# Designing an antibody Fv against 7,8-dihydroneopterin aldolase

The target is 7,8-dihydroneopterin aldolase from Alteromonadaceae: MDKIIIQGLEVKSLIGVYDWERKAKQALLIDIELNVDLSVAAKSDNVSDTIDYAALALAVEEIANNSEFQLLEALASHIIEHLLSYQGVENAKLAITKPNILPNAVAVTVELSRESN

The starting Fv, numbered sequentially along each chain (H: for heavy, L: for light, no prefix for the target), is: VH: DVQLQESGPSLVKPSQTLSLTCSVTGDSISRGFWSWIRKFPGNRLEYMGFVSYEGETFYNPSLKSRISITRDTSKNQYYLDLNSVTTEDTATYYCANEQNHYWGQGTLVTVSA VL: DIVLTQSPATLSVTPGNSVSLSCRASQSVDKYFHWYQQKSHESPRLLIKYASQLASGIPSRFSGSGSGTDFTLSINSVETEDFGMYFCQQGYGRLDTFGGGTKLEIK

The two are predicted to dock like this:
Amino acid sequence: MDKIIIQGLEVKSLIGVYDWERKAKQALLIDIELNVDLSVAAKSDNVSDTIDYAALALAVEEIANNSEFQLLEALASHIIEHLLSYQGVENAKLAITKPNILPNAVAVTVELSRESN
Amino acid sequence: DVQLQESGPSLVKPSQTLSLTCSVTGDSISRGFWSWIRKFPGNRLEYMGFVSYEGETFYNPSLKSRISITRDTSKNQYYLDLNSVTTEDTATYYCANEQNHYWGQGTLVTVSA
Amino acid sequence: DIVLTQSPATLSVTPGNSVSLSCRASQSVDKYFHWYQQKSHESPRLLIKYASQLASGIPSRFSGSGSGTDFTLSINSVETEDFGMYFCQQGYGRLDTFGGGTKLEIK
């Protein structure tokens, strides 16, 4: 299955369970993988036959910036539902990475994979 | 274990700048949120502000024009500057970490001519 | 600013008896609410975090309850080491505030 991949999208979000985490928006890294048939756009060279991934990235950034979830899982679930709303998307994979949260680990990543209905 | 220790002058004259250092051991100030809190005579506590691991600051609006909180991650220290002090700034000053709720021992600063 | 009102200002108790300390917030702080003890010439010591969670190393005779605006610290069978000042703190939002304190003293 053909894919569109966006790697390392940096967003700011109010995220965390603890009061100190909620004193400021935190930087998160988002990786997106969309399973979508690209054969029509490859032949037509017409932007209307593909997903506007620049607009999609801005929308994801806006969702995160306006969100106040406590859990990465909840934020990820909210974003992946948006990704699945795009026409032609059969599957979406979303990973959200929160760096420097654990003293002996580089980061914590929550990854969701969902199929379109 | 995290340890926080305040240091600086115990006496400051009115109109001068009060400058304090918090030295942190057992954790890195490159993680979490680091704050200053003061306790006035009569046991009233006032949250002064914080500096975050990304260097973002927040200041109590009552102090915003006078307060600065900075840090030096290479020394694992963060600092309080309070400008234009008056006798009403006489207090015990504490540094604290937000994530563990640990406080330093506190340092009494008296503002007097 | 979220105002925290502690009551009573002073509480006299005979060791072995139980007490409750009250703290009321001027608006909801959800569970972002903490209790501290401060003895003379010492730094504040965390007792209860997030309204009801006992902090590490704190005796189980201490407990906290409440949510939103009304919070209670309970001490079952007060010991002589428990006398001192008790403060509540809220951490909702960026500006923390503290209660005026309750002095727990021997009756």
């Amino acid at each position: 299955m053909d894919k569109i991949i966006i790697q390392g999208l940096e967003v700011k979000s109010l995220i965390g369970v603890y009061d100190w985490e909620r004193k400021a928006k935190q930087a998160l890294l988002i990786d997106i993988e969309l399973n979508v048939d690209l054969s029509v756009a490859a032949k037509s060279d017409n932007v209307s036959d593909t997903i506007d991934y620049a607009a999609l990235a801005l929308a994801v950034e806006e969702i995160a910036n306006n969100s106040e979830f406590q859990l990465l899982e909840a934020l990820a679930s909210h974003i992946i539902e948006h990704l699945l709303s795009y026409q032609g998307v059969e599957n979406a994979k979303l990973a959200i990475t929160k760096p420097n949260i654990l003293p002996n680990a580089v980061a914590v990543t929550v990854e969701l994979s969902r199929e379109s209905n | 274990d995290v340890q926080l220790q305040e240091s600086g002058p115990s006496l400051v004259k009115p109109s001068q700048t009060l400058s304090l250092t918090c030295s942190v051991t057992g954790d890195s100030i490159s993680r979490g949120f680091w704050s200053w809190i003061r306790k006035f005579p009569g046991n009233r506590l006032e949250y002064m502000g914080f500096v975050s691991y990304e260097g973002e600051t927040f200041y109590n609006p009552s102090l915003k024009s006078r307060i600065s909180i900075t840090r030096d991650t290479s020394k694992n220290q963060y600092y309080l500057d309070l400008n234009s002090v008056t006798t009403e700034d006489t207090a015990t000053y504490y540094c604290a970490n937000e994530q563990n709720h640990y406080w330093g021992q506190g340092t009494l600063v008296t503002v007097s001519a | 600013d979220i105002v925290l009102t502690q009551s009573p200002a002073t509480l006299s108790v005979t060791p072995g008896n139980s007490v409750s300390l009250s703290c009321r917030a001027s608006q909801s702080v959800d569970k972002y609410f903490h209790w501290y003890q401060q003895k003379s010439h010492e730094s504040p010591r965390l007792l209860i975090k997030y309204a009801s969670q006992l902090a590490s190393g704190i005796p189980s005779r201490f407990s906290g309850s409440g949510s939103g605006t009304d919070f209670t610290l309970s001490i079952n069978s007060v010991e002589t080491e428990d006398f001192g000042m008790y403060f509540c703190q809220q951490g909702y939002g960026r500006l923390d505030t503290f209660g005026g304190g309750t002095k727990l003293e021997i009756k």

All structures and binding outcomes here come from computation, not measurement.

1. What do H:R31E in CDR-H1 and L:Y32T in CDR-L1 do to complex formation? They are predicted to disfavour it, so the starting design remains the baseline. L:T32 keeps the tyrosine's hydrogen bond to the V17 backbone and its contact with D19, but H:E31 no longer rests against P103. Elsewhere, the H:Y53 hydrogen bond to Q26 and the H:E54 salt bridge to K12 disappear, and H:E98 leaves W20 and lies near the like-charged D19. These changes may outweigh a new hydrogen bond from L:D30 to Q70.

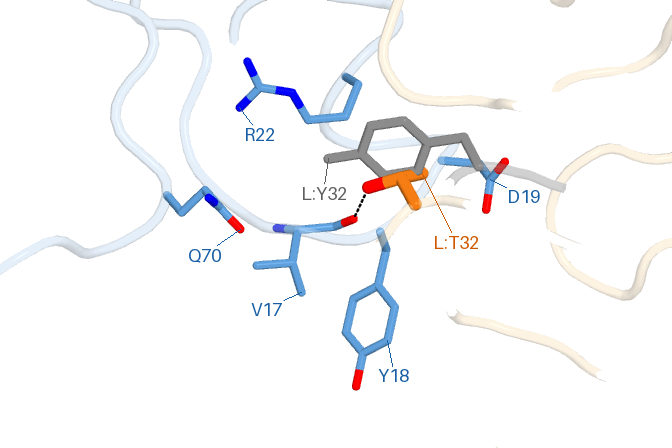
L:Y32T is shown near V17, D19 and Q70, with the old side chain gray, the new one orange and target residues blue. Throughout, dashed lines are the polar contacts of just the one model drawn; some don't hold up in repeat predictions, and the text doesn't count them.

2. How does binding respond to H:G55D in CDR-H2 and L:R94P in CDR-L3? Predicted binding improves, and both mutations enter the baseline. Proline gives up the arginine's packing against K23 and its bond to that residue's backbone, but keeps a hydrogen bond to K23 through its own main chain. H:D55 makes no lasting contact, yet salt bridges appear from H:E56 to K12 and from H:E98 to K23. The benefit may therefore be indirect, through the shape of either loop.

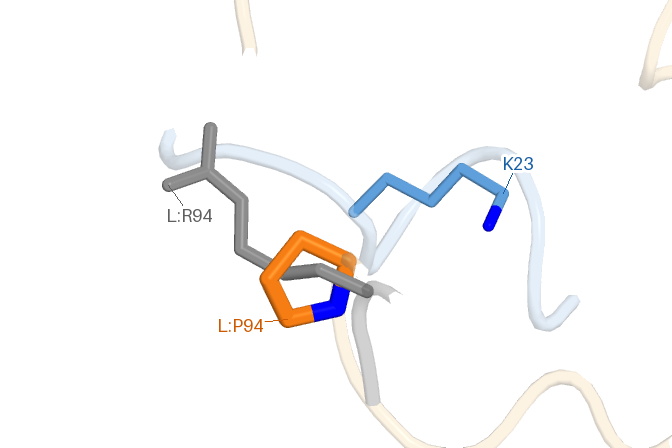
L:R94P is shown beside K23.

3. Do H:E98H in CDR-H3 and L:Y32G improve binding, or are they a liability? They are predicted to be a serious liability and are discarded. No reliable bound arrangement emerges, so we can reason only from the old contacts. Histidine lacks the negative charge that H:E98 offers K23, and glycine removes the ring that lies against D19 and bonds to the V17 backbone. Either loss could matter.

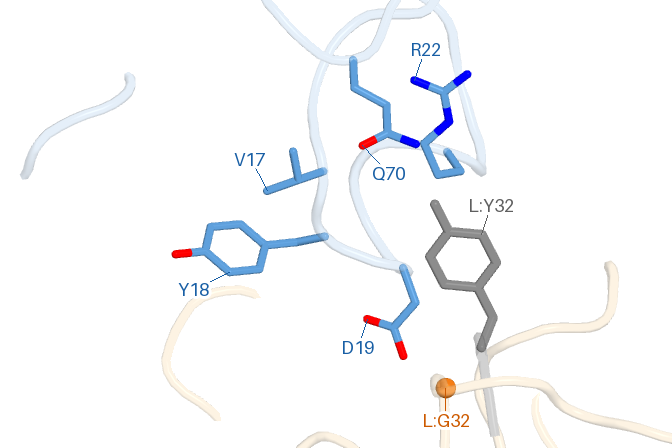
L:Y32G is shown with V17, Y18 and D19.

4. What happens to complex formation with L:Y50F in CDR-L2 and L:P94L? It is predicted to be strongly disfavoured, and the baseline stands. The Fv cannot be placed with confidence. In the baseline, L:Y50 lies against Y18 and D19 and hydrogen-bonds to D19, using a hydroxyl that phenylalanine lacks. Leucine, meanwhile, may loosen the backbone through which L:P94 bonds to K23.

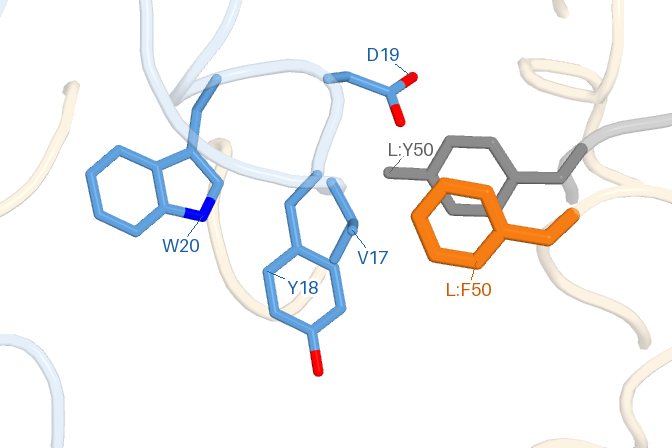
L:Y50F is shown with Y18, D19 and W20.

5. How would you characterise binding after H:S30D in CDR-H1 and H:E98S? It is computed to be impaired, so neither mutation stays. H:D30 only grazes N100. H:S98 touches W20 but, being short and neutral, cannot keep the salt bridge to K23. That lysine also loses its contacts with H:F33 and the L:P94 backbone, while gaining a bond to the L:G91 backbone, and H:E54 lets go of A27. A poorer fit around K23 is a plausible cause.

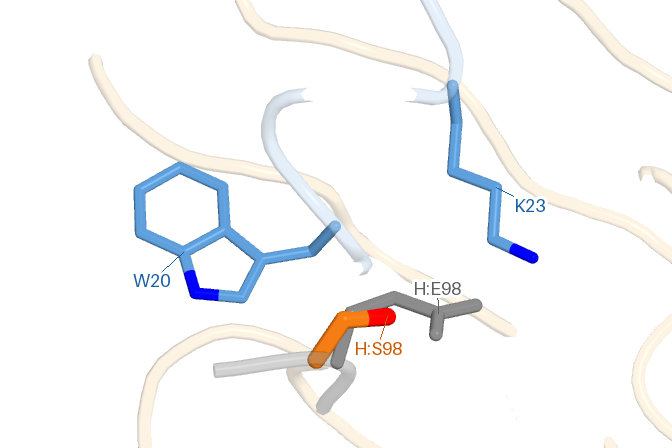
H:E98S is shown beside W20 and K23.

6. Is pairing L:Y50N with L:D96E in CDR-L3 a help or a liability? It is a large predicted liability, with no dependable model of the complex, and the baseline is unchanged. Asparagine can form hydrogen bonds but lacks the reach and broad surface that tyrosine brings to Y18 and D19. Glutamate preserves the charge of L:D96, though its extra length may misalign the salt bridge to K23. We cannot separate the two effects.

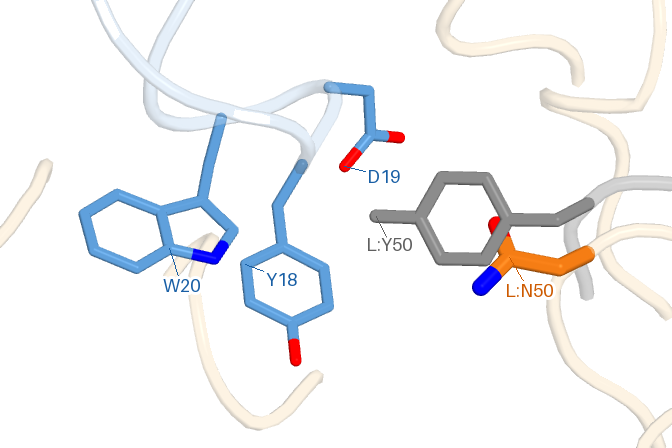
L:Y50N is shown with Y18, D19 and W20.

7. What would you predict for complex formation with H:H101K in CDR-H3 and L:G91S in CDR-L3? It is predicted to be favoured, and both mutations are carried forward. The old residues hardly reach D19. Now H:K101 forms a salt bridge with it, while L:S91 sits against it and supplies a hydrogen bond. A positive charge and a small hydroxyl donor both suit a carboxylate, which probably explains the gain, although their shares are unknown.

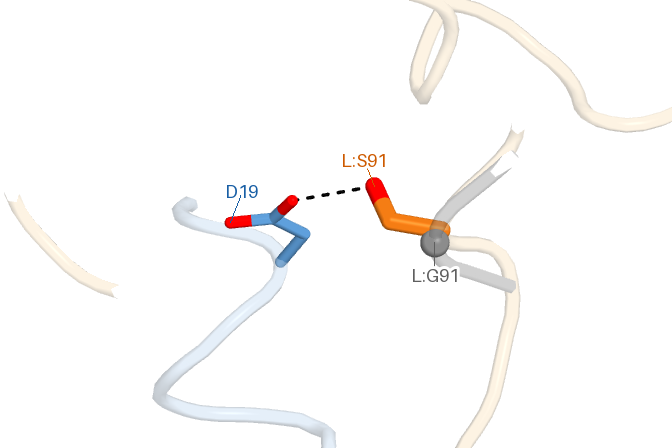
L:G91S is shown beside D19.

8. What is the binding outcome of H:E98S with L:D96N? Modelled binding is severely impaired, and the pair is dropped. In the baseline, H:E98 lies against W20 and K23, and L:D96 forms a salt bridge with K23. The variant yields no trustworthy structure, but removing both acids presumably leaves the lysine's charge poorly compensated.

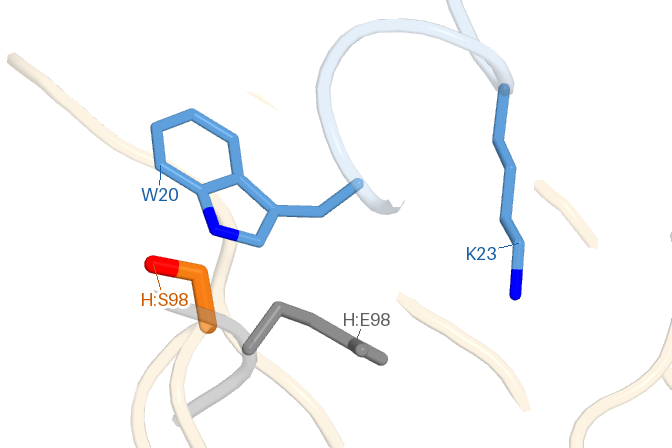
H:E98S is shown with W20 and K23.

9. Do H:F50E in CDR-H2 and L:Y32L strengthen binding or undermine it? They are expected to undermine it badly, so the baseline holds. Again there is no convincing placement to inspect. Glutamate might seem a natural partner for K23, but a lysine also has a hydrocarbon stem, and the ring of H:F50 probably provides useful nonpolar cover for K23 and A24. Leucine also cannot reproduce the side-chain hydrogen bond from L:Y32 to V17.

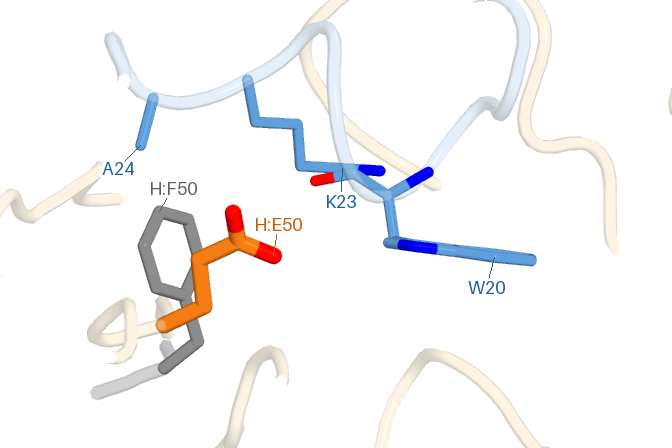
H:F50E is shown with W20, K23 and A24.

10. How does complex formation fare with H:E98Y and, in CDR-L3, L:G93Q? It is predicted to be heavily disfavoured, and neither is kept. The bound geometry is too uncertain to show why. Tyrosine puts a bulky neutral ring where an acid meets W20 and K23. L:G93 bonds to K23 through its backbone, perhaps in a conformation that glutamine adopts less easily.

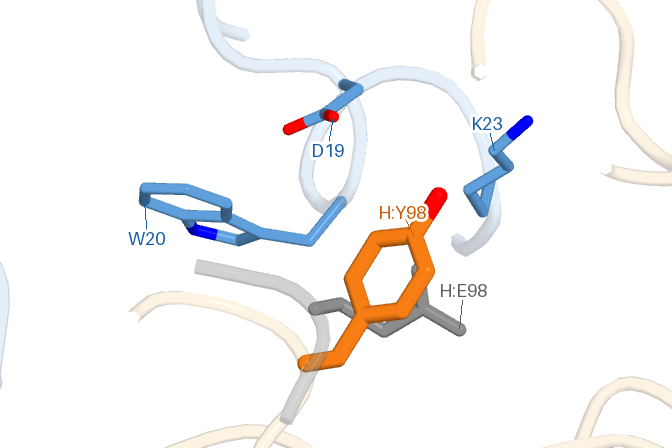
H:E98Y is shown with D19, W20 and K23.

11. Are H:S52T and H:E54Q, both in CDR-H2, an improvement or a liability? They improve predicted binding and join the baseline. H:T52 just brushes A24, where serine had no steady contact. H:Q54 surrenders a salt bridge to K12, keeps the hydrogen bond to the A27 backbone, and settles against Q26 and A27. H:R31 and H:Y53 now meet N100, and the framework residue H:Y47 bonds to K23. This fit seems to outweigh the loss of H:E98 packing against K23 and of hydrogen bonds from L:Y32 to V17 and L:G93 to K23.

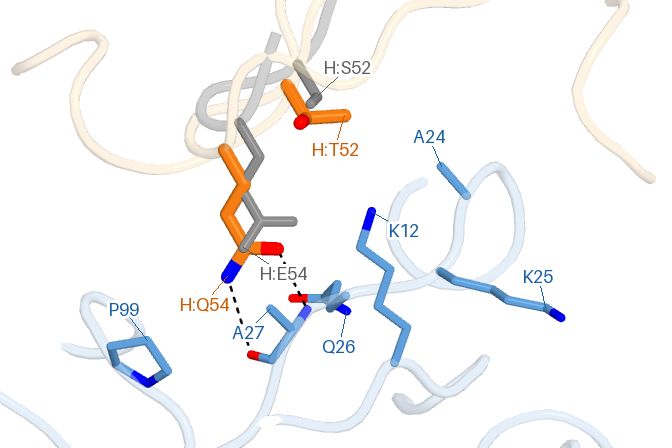
H:E54Q and H:S52T are shown with K12, A24, Q26 and A27.

12. What effect do L:Y50F and L:D96V have on complex formation? It is predicted to be strongly disfavoured, leaving the baseline as it is. L:F50 still lies against D19, but loses Y18 and the hydrogen bonds to the side chain and backbone of D19. L:V96 scarcely reaches K23, where aspartate made a salt bridge, and the H:Y47 bond to K23 also goes. The likely cost is that both charged target residues lose polar partners.

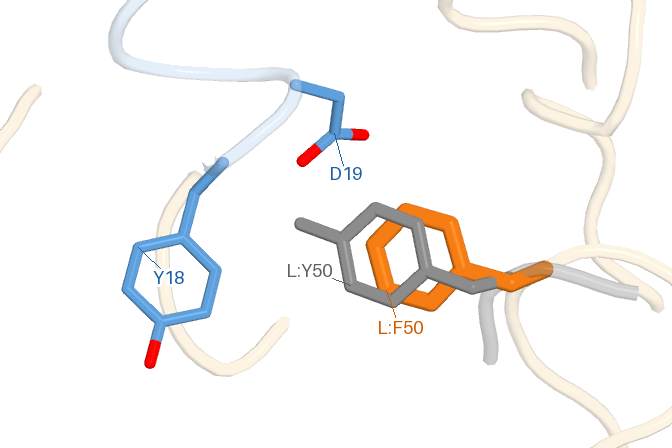
L:Y50F is shown beside Y18 and D19.

13. And how does complex formation respond to H:F33W in CDR-H1 with H:Q54A? It too is predicted to be strongly disfavoured, and both are set aside. Tryptophan gains a hydrogen bond to the W20 backbone and reaches Q26, but loses the phenylalanine's contact with K23. Alanine abandons Q26 and A27. H:Y53 also parts from Q26 and N100, and H:R31 from P103, although L:Y32 regains its bond to V17. The larger ring, the shortened side chain or both may unseat the heavy-chain loops.

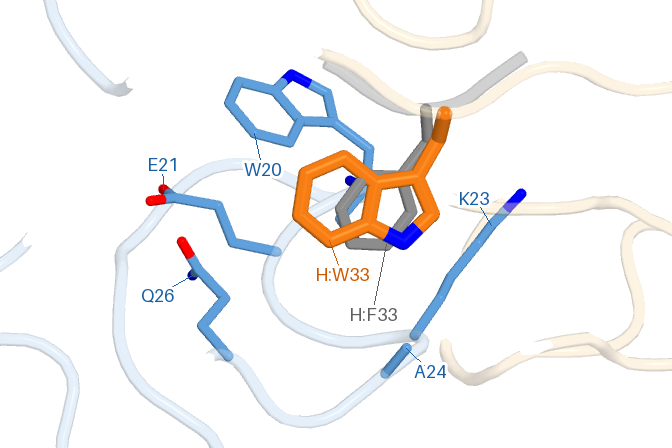
H:F33W is shown with W20, K23, A24 and Q26.

14. How would you describe binding with L:S91F and L:P94L? It is predicted to be greatly impaired, so the baseline stays. L:F91 lies against D19 but cannot donate the serine's hydrogen bond, and D19 also loses its bonds to H:K101 and L:H34. L:L94 makes fuller contact with K23 than proline does, while the H:Y47 bond to K23 disappears. The ring plausibly crowds the polar groups around D19, though leucine may contribute to the loss.

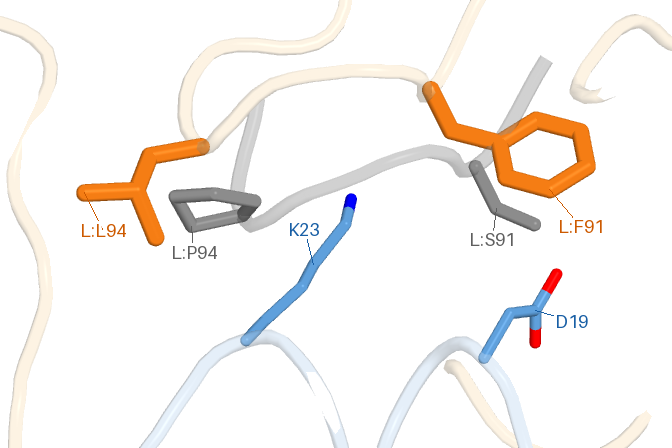
L:S91F and L:P94L are shown with D19 and K23.

15. Do H:S30H and L:P94E improve binding, or are they a liability? They are a predicted liability and are not adopted. Like the residues they replace, H:H30 only skims N100 and L:E94 only skims K23, so their own contacts explain little. K23, however, trades its contacts with H:F33, H:Y47 and H:E98 for backbone hydrogen bonds from L:S91 and L:G93. This suggests that the lysine shifts to a less favourable position.

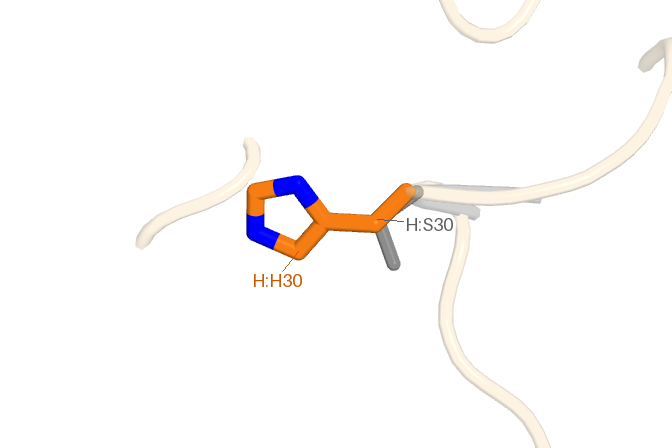
H:S30H is shown with no target residue near enough to draw.

The best design is the baseline reached in step 11, carrying H:S52T, H:E54Q, H:G55D, H:H101K, L:G91S and L:R94P. Its predicted binding is far better than that of the starting Fv, and its interface is modelled with moderate confidence.

Its sequence is: VH: DVQLQESGPSLVKPSQTLSLTCSVTGDSISRGFWSWIRKFPGNRLEYMGFVTYQDETFYNPSLKSRISITRDTSKNQYYLDLNSVTTEDTATYYCANEQNKYWGQGTLVTVSA VL: DIVLTQSPATLSVTPGNSVSLSCRASQSVDKYFHWYQQKSHESPRLLIKYASQLASGIPSRFSGSGSGTDFTLSINSVETEDFGMYFCQQSYGPLDTFGGGTKLEIK

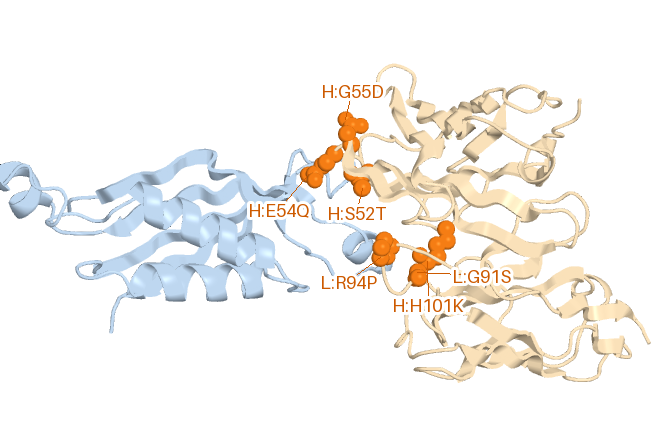
The whole final complex is shown with the target pale blue, the binder pale orange and the side chains that differ from the start as orange spheres.

So what does this target want from a binder? Every step changes two residues, so preferences at single positions remain inferences, but the predictions centre on D19 and K23. Around D19 they favour hydrogen-bonding side chains at L:H34, L:Y50 and L:S91, a positive charge at H:K101, and the ring of L:Y32 alongside. Around K23 they favour acids at L:D96 and H:E98, a hydroxyl at H:Y47, and phenyl rings at H:F33 and H:F50 that also cover A24. H:F33, H:E98 and H:Q99 provide the surface for W20.

Further out, the favoured design sets a neutral amide, H:Q54, against Q26 and A27, pairs H:E56 with K12, and uses H:Y53 and H:R31 to reach Q26, N100 and P103. It also keeps L:P94, perhaps for loop shape. The predictions argue against removing the acids near K23, stripping the hydroxyl from L:Y50, placing bulk at L:S91, or replacing the aromatic residues at the interface, even when the replacement offers a new contact.